Side-chain variants of an antibody Fv against a bacterial Raf kinase inhibitor-like protein

A loop proline, surrounded by residues from both antibody chains, lay at the centre of the modelled site on the target, a bacterial YbhB/YbcL family Raf kinase inhibitor-like protein. All structures described here, and every gain, loss or unchanged result, were computed rather than measured.

Target sequence: MDIKVTSTAFKDGDMIPSLYTCDGKDISPEITFSDAPKETVSFALIADDPDAPMGTWVHWVLYNLPAATLALAEAVPLDAELPDGSRHGRNSWGRLGYGGPCPPGGTHRYFFKLYALDAELELAAGASKEQLLAAMNGHVLASTETMGVYSRR

Starting Fv: VH: EVQLVESGAEVKKPGSSVKVSCKASGDTFRNLVISWVRQAPGQGLEWMGGIDPFYDSTNYAQKFQGRVTITADESTSTAYMELSSLRSEDTAVYYCARIDYVYDLSKFARYFIDVWGQGTTVTVSS VL: QSALTQPASVSGSLGQSVTISCTGSSSNIGGRGLVSWYQQHPGKAPNLMIYDSKRASGVSNRFSGSKSGNTASLTISGLQAEDEADYYCSSQDTDKQFVFGGGTKLTVL

Predicted structure:
């Protein structure tokens, strides 16, 4: 079984609608998970942009999503702790939750990376991408990604 | 057209620090990605690091990690490079330069240095 | 040591052509790294000549750039006295760091 992540907002490789970017409401797109390993205890999600001139820019850090999770609705609240027990980390702006595409120039790729984990992480809200990756080390059962692109006019 | 004007020549003692400025004009400063390149006498070009003021994002060459700090001040349209714990081998001309981009065949940005400042001579001597 | 390898010097006669090589790796020239070429006269800042095989604004069509695999080439045709200078190649690597070649001194005979 190969884990999958998709969005109803854009197909893999397609342009992300401006609604989900700094040119619109800057809200998170809908994200759908499927085919996770049966041993899955939690999920983590990282969205980032590898095309920034000085290095990867992190847009979204989210972890401890329950094993039963099949989708994230559009506009996930920016709270540190969510009602389902999941937690937001800090993006590269230093803010909790999702920050949408806002490339200073050119077309950039935005990867939404999903990780199925064999544990719930002992990791407080507000973690960085690097702290999340360290906490996940040795716990990743499967991972997958989808990618959208965006450019400003 | 983008122009970069650097601060004047400096003479420094070993162990001290130097802070070179680079004033930019000709575009919105937040859109200017600035890098620093040095050249010791009779030697080649050596990239030190850069800053994207839009994201306040920096990247430092491994050789200079821990000694170099690059900053930007949008209110004065000025980037700065500070090099600490100076040694005689840090004697060089220090250039600021803009990083620009083109798209590759898949239309994603690829970067290159295009506009150079006039250079700042820093001399480290006892 | 430089991540990009250039010959230390090349020479050519007035009106001839010369080619300067620049060899890197799959993490820069051989991958997505854009290759750029700079001319530097003594006492002056470097000046962009070529980026992604395109000439910078105002650069003579005597200058051309190409690459194949991990190696880029700068060709200067119809050599003139003012072409005598140092030439550097550069590329950005997968860690978004810029690397330069060691430079090539061009002598016009």
């Amino acid at each position: 079984m190969d884990i999958k992540v998709t969005s109803t907002a854009f197909k893999d490789g397609d342009m992300i609608p401006s609604l989900y970017t700094c040119d619109g409401k800057d809200i998170s797109p809908e994200i759908t998970f499927s085919d996770a390993p049966k041993e899955t205890v939690s999920f983590a999600l990282i969205a980032d942009d590898p095309d920034a001139p000085m290095g990867t820019w992190v847009h979204w850090v989210l972890y401890n999503l329950p094993a039963a999770t099949l989708a994230l609705a559009e506009a996930v609240p920016l709270d540190a702790e969510l009602p389902d027990g999941s937690r937001h980390g800090r993006n590269s702006w230093g803010r909790l939750g999702y920050g949408g595409p806002c490339p200073p120039g050119g077309t950039h790729r935005y990867f939404f990376k999903l990780y199925a984990l064999d544990a719930e992480l002992e990791l407080a809200a507000g973690a960085s991408k690097e702290q999340l990756l360290a906490a996940m080390n040795g716990h990743v059962l499967a991972s997958t990604e989808t990618m959208g692109v965006y450019s400003r006019r | 057209e983008v122009q970069l004007v650097e601060s004047g020549a400096e003479v420094k003692k070993p162990g001290s620090s130097v802070k070179v400025s680079c004033k930019a004009s000709g575009d919105t400063f937040r859109n200017l990605v600035i890098s620093w390149v040095r050249q010791a006498p009779g030697q080649g070009l050596e990239w030190m690091g850069g800053i994207d003021p839009f994201y306040d994002s920096t990247n430092y060459a491994q050789k200079f990690q821990g000694r170099v700090t690059i900053t930007a001040d949008e209110s004065t349209s000025t980037a700065y490079m500070e090099l600490s714990s100076l040694r005689s081998e840090d004697t060089a001309v220090y250039y600021c330069a803009r990083i620009d981009y083109v798209y590759d065949l898949s239309k994603f940005a690829r970067y290159f240095i295009d506009v150079w400042g006039q250079g700042t001579t820093v001399t480290v001597s006892s | 040591q430089s991540a990009l390898t250039q010959p230390a010097s090349v020479s050519g006669s007035l009106g001839q052509s010369v080619t300067i090589s620049c060899t890197g790796s799959s993490s820069n020239i051989g991958g997505r790294g854009l290759v750029s070429w700079y001319q530097q006269h003594p006492g002056k800042a470097p000046n962009l000549m070529i980026y992604d095989s395109k000439r910078a604004s105002g650069v003579s069509n005597r200058f051309s750039g190409s690459k194949s695999g991990n190696t880029a080439s700068l060709t200067i045709s119809g050599l003139q006295a003012e072409d005598e200078a140092d030439y550097y190649c550069s590329s950005q690597d997968t860690d978004k760091q810029f690397v330069f070649g060691g430079g090539t001194k061009l002598t016009v005979l």

Numbering is sequential along each chain, and residues not labelled heavy-chain or light-chain belong to the target. The central proline, Pro53, initially touched heavy-chain Val33, Asp52 and Tyr111 and light-chain Gln92 and Lys96. Nearby, CDR-H2 and CDR-H3 covered the target stretch from Cys102 to Arg109.

Round 1 tested light-chain K96R, replacing a CDR-L3 lysine that lay against Pro53, Met54 and Gly55. Predicted binding was about the same, and the lysine stayed. Arginine added a salt bridge to Asp51 and hydrogen bonds to the backbone of Pro50 and Ala52, but the cost of taking these polar groups out of water may have offset the benefit.

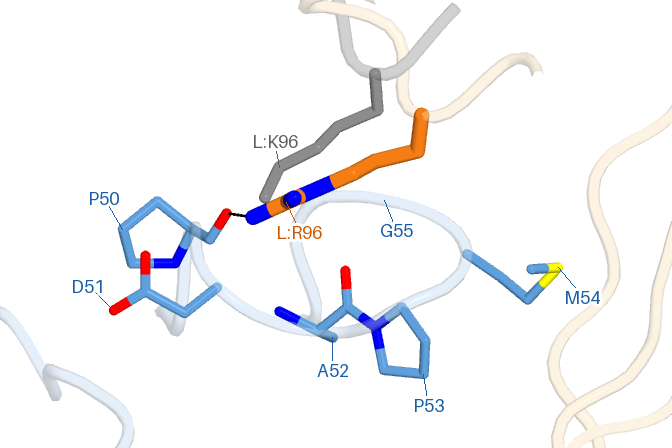
Light-chain K96R beside target Pro50 to Gly55, with the old side chain in gray, the new one in orange and target residues in blue. Throughout, dashed lines are the polar contacts of just the one model drawn; some don't hold up in repeat predictions, and the text doesn't count them.

In round 2, heavy-chain F108G removed a CDR-H3 ring that rested on Arg109 and Val149. The modelled interaction got stronger, and the change was carried forward. Glycine only grazed Asp51 and Arg109, while heavy-chain Ala109 settled against Asp51 and heavy-chain Asp52 reached Pro104. Heavy-chain Tyr103 lost its contact with Gly106, including a hydrogen bond. The gain may have come from the loop resettling around a flexible residue.

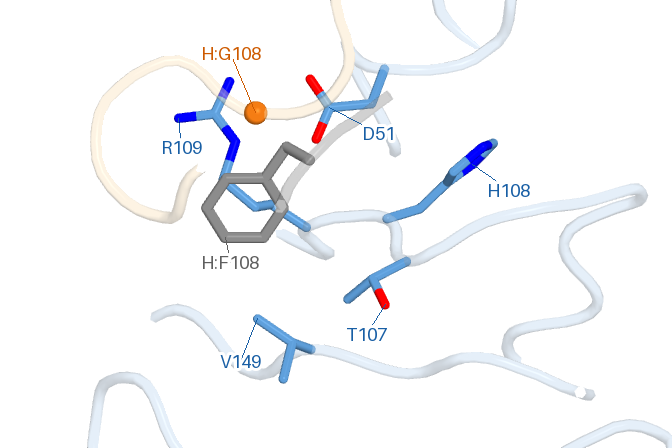
Heavy-chain F108G with target Asp51, Arg109 and Val149.

Round 3 introduced heavy-chain K107H at a CDR-H3 lysine whose backbone hydrogen-bonded to Arg109. There was no clear predicted gain or loss, and the change was not kept. Histidine preserved the bond, as might be expected for a main-chain contact.

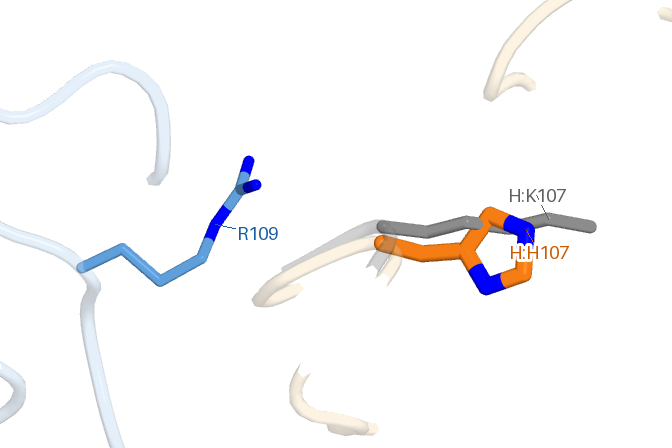
Heavy-chain K107H with target Arg109.

Heavy-chain G108M, in round 4, placed a long side chain where glycine had skimmed Asp51 and Arg109. This variant was predicted to bind far worse than the best design so far and was dropped. Methionine packed against Arg109, and the contacts did not explain so large a loss.

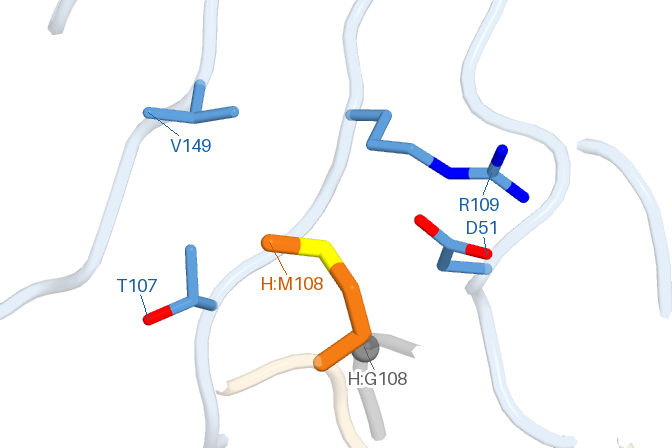
Heavy-chain G108M with target Asp51, Thr107, Arg109 and Val149, the old binder overlaid on the new pose.

Round 5 tried heavy-chain K107R, again replacing the lysine whose backbone bonded to Arg109. The modelled interaction held steady, and lysine was retained. Arginine lacked the hydrogen bond and only brushed Asp51 and Arg109, suggesting that the bond contributed little.

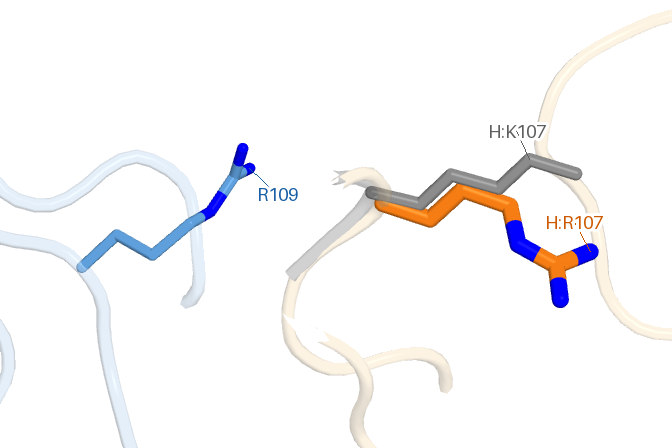
Heavy-chain K107R with target Arg109.

In round 6, heavy-chain K107T put a short, branched residue at the same backbone contact with Arg109. The predicted effect was neutral, so the change was set aside. Threonine kept the hydrogen bond, although heavy-chain Ala109 came away from Asp51. Neither length nor charge seemed important at this position.

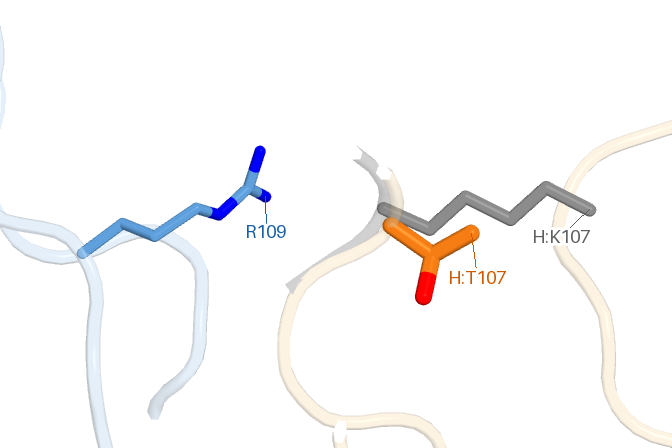
Heavy-chain K107T with target Arg109.

Round 7 moved to CDR-H2 with heavy-chain G50S, at a glycine in marginal contact with Met54. The result was a predicted loss, and glycine stayed. The new serine and heavy-chain Ser57 both pressed on Met54, while light-chain Arg32 lost its salt bridge to Asp51, light-chain Gln92 its hydrogen bond to Pro53, and light-chain Lys96 its contact with Gly55. The added side chain may have taken space that Met54 needed.

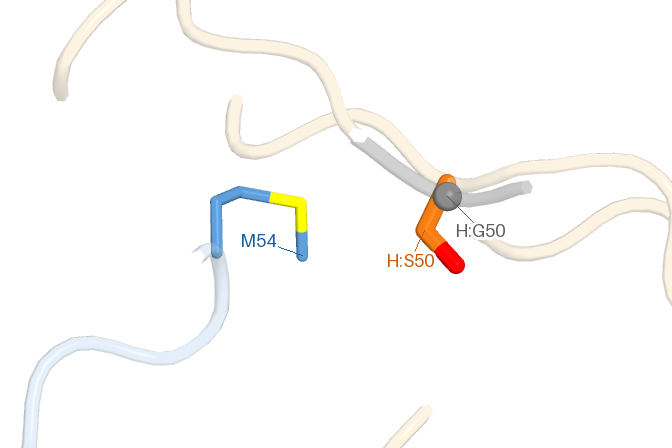
Heavy-chain G50S with target Met54.

Round 8 gave the same glycine beside Met54 a larger, nonpolar replacement, heavy-chain G50I. The modelled interaction got weaker, and the change was discarded. Isoleucine touched Pro53 and Met54, and heavy-chain Tyr55 and Ser57 also met that methionine. Since polar and nonpolar replacements both added contacts yet fared worse, crowding was a likelier cause than polarity.

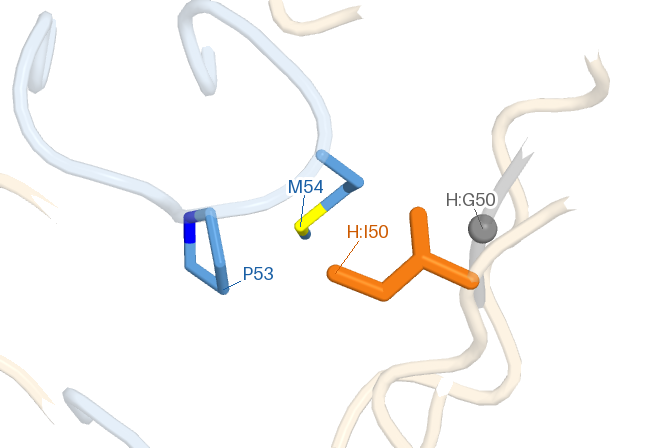
Heavy-chain G50I with target Pro53 and Met54.

Heavy-chain S57A, in round 9, took the hydroxyl off a CDR-H2 serine lying against Trp57. The variant was predicted to bind about equally well and was not adopted. Alanine kept the contact, so the hydroxyl appeared dispensable.

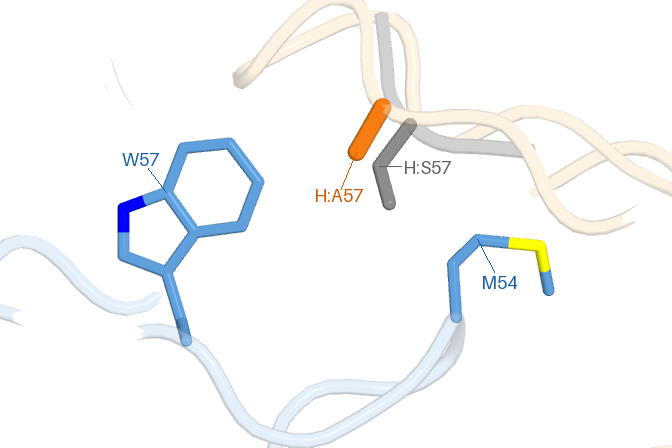
Heavy-chain S57A with target Met54 and Trp57.

Round 10 tested heavy-chain A109Y, enlarging the CDR-H3 alanine that sat against Asp51. A large predicted loss followed, and alanine was kept. Tyrosine contacted Asp51 and His108 and hydrogen-bonded to the Thr107 backbone. However, heavy-chain Tyr101 lost its packing on Gly105 and its hydrogen bond to Gly106, and heavy-chain Asp52 left Pro104. The ring probably wedged its neighbours away from that target loop.

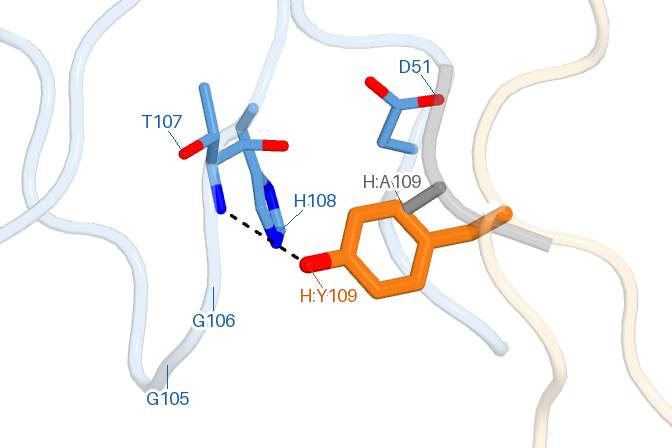
Heavy-chain A109Y with target Asp51 and Gly105 to His108.

In round 11, heavy-chain G108Y put a ring in place of the glycine that lightly touched Asp51 and Arg109. Predicted binding was essentially unchanged, and glycine remained. Tyrosine lay across Thr107, Arg109 and Val149, and heavy-chain Ala109 formed a main-chain hydrogen bond with Thr107. Contacts lost elsewhere, to Asp51, Pro104 and Gly106, may have cancelled these additions. Size alone could not explain this position, because tyrosine matched glycine where phenylalanine and methionine fell short.

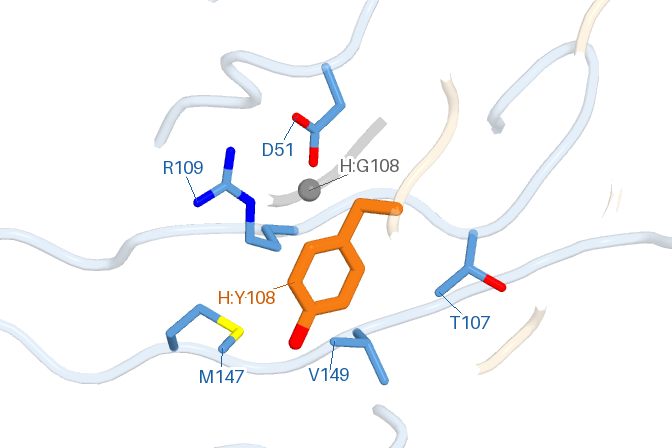
Heavy-chain G108Y with target Asp51, Thr107, Arg109 and Val149.

Round 12 introduced heavy-chain Y103F, removing the hydroxyl from a CDR-H3 tyrosine that rested on Thr107. The variant was predicted to bind better and became the best design so far. Phenylalanine kept Thr107 and also reached His108 and Arg109, although light-chain Gln92 lost its hydrogen bond to Pro53. The tyrosine's bond to Gly106 had already gone in round 2, so shedding an unpaired hydroxyl plausibly let the ring lie closer to the target strand.

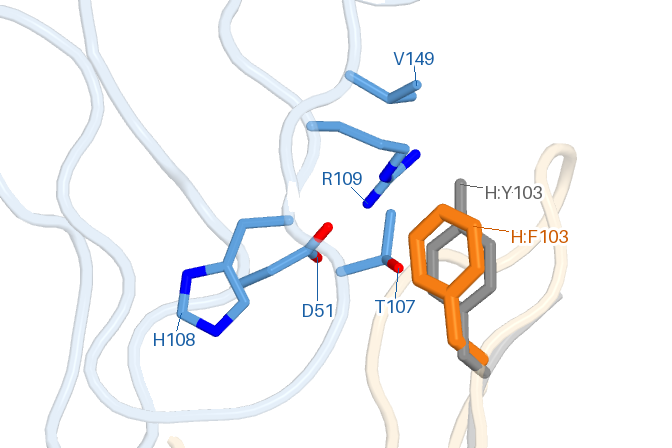
Heavy-chain Y103F with target Thr107, His108 and Arg109.

Heavy-chain A109P, in round 13, replaced an alanine that by then both touched Asp51 and hydrogen-bonded to it through its backbone. The modelled interaction weakened, and the change was rejected. Proline still touched Asp51 but has no amide hydrogen to donate, which probably explained the missing bond. Heavy-chain Phe103 also left Arg109 and heavy-chain Leu105 left Met147, and hydrogen bonds regained elsewhere did not compensate.

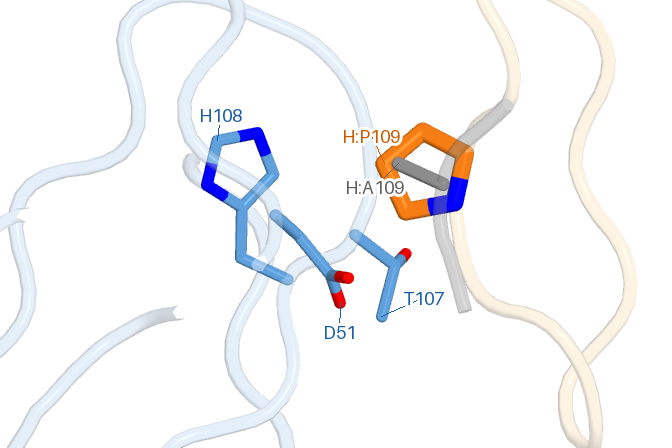
Heavy-chain A109P with target Asp51, Thr107 and His108.

Round 14 repeated heavy-chain K107H, with the lysine now only at the fringe of Asp51 and Arg109. Computed binding hardly moved, and lysine stayed. Histidine was equally peripheral, and heavy-chain Leu105 lost its contact with Met147 at no apparent cost.

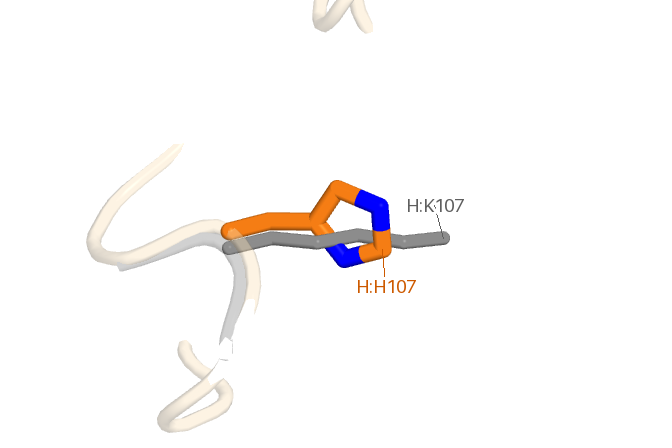
Heavy-chain K107H, with no target residue near enough to be drawn.

In round 15, heavy-chain T58F replaced a CDR-H2 threonine that scarcely reached Met54. The predicted interaction stayed level, and the change was not carried forward. Phenylalanine made no fuller contact, perhaps because this side chain pointed away from the target.

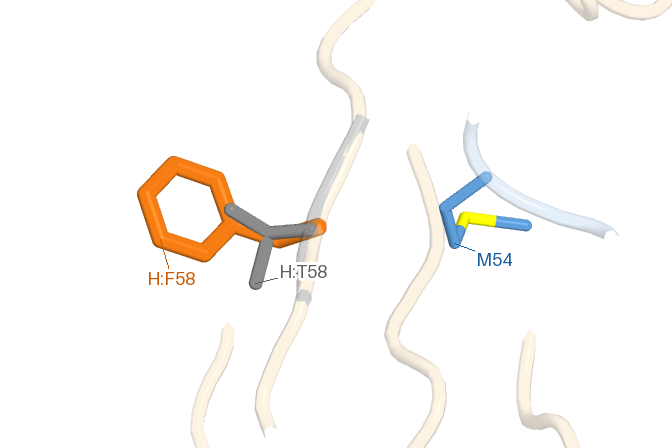
Heavy-chain T58F with target Met54.

Round 16 tested heavy-chain Y55D at a CDR-H2 tyrosine that nestled against Trp57, Trp93 and Pro104 and hydrogen-bonded to the Cys102 backbone. The variant was predicted to bind worse, so tyrosine was retained. Aspartate kept only the contact with Trp57. A short, charged side chain was probably unable to cover this nonpolar patch or to reach the backbone beyond it.

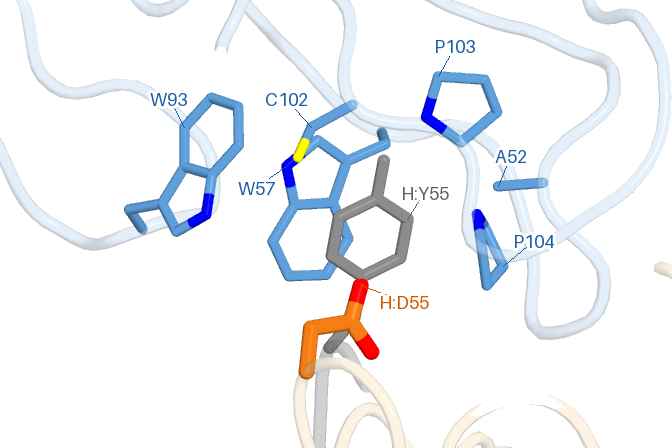
Heavy-chain Y55D with target Trp57, Trp93, Cys102 and Pro104.

The best design overall carried heavy-chain Y103F/F108G. It was predicted to bind far better than the starting Fv, and its interface was modelled with confidence.

Final Fv: VH: EVQLVESGAEVKKPGSSVKVSCKASGDTFRNLVISWVRQAPGQGLEWMGGIDPFYDSTNYAQKFQGRVTITADESTSTAYMELSSLRSEDTAVYYCARIDYVFDLSKGARYFIDVWGQGTTVTVSS VL: QSALTQPASVSGSLGQSVTISCTGSSSNIGGRGLVSWYQQHPGKAPNLMIYDSKRASGVSNRFSGSKSGNTASLTISGLQAEDEADYYCSSQDTDKQFVFGGGTKLTVL

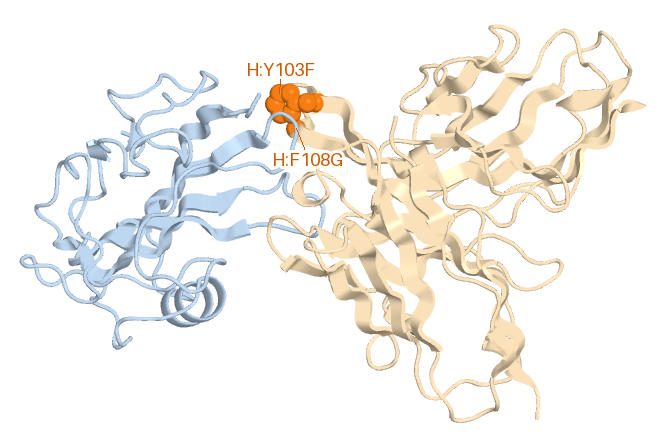
The whole final complex, with the target in pale blue, the binder in pale orange and the side chains that differ from the start as orange spheres.

Overall, the predictions favored aromatic side chains spread over the target's loops and adjoining strands, with small residues in the tight spaces between. Heavy-chain position 55 suited a tyrosine against Trp57, Trp93 and Pro104, and heavy-chain position 103 a phenylalanine along Thr107 to Arg109. The interface also rested on heavy-chain Phe54 at Cys102 and Pro104, heavy-chain Tyr101 at Gly105 and Gly106, and heavy-chain Tyr111 at Asp51 to Pro53, although these were never varied.

Among the small residues, the predictions favored glycine at heavy-chain position 50, beside Met54, and alanine at heavy-chain position 109, with its backbone free to bond to Asp51. Heavy-chain position 108 did best with glycine or tyrosine. Heavy-chain positions 57, 58 and 107 and light-chain position 96 tolerated the replacements tried without predicted benefit. The heavy-chain features to avoid were an added side chain at 50, aspartate at 55, methionine or phenylalanine at 108, and a bulky ring or proline at 109, even where they brought new contacts.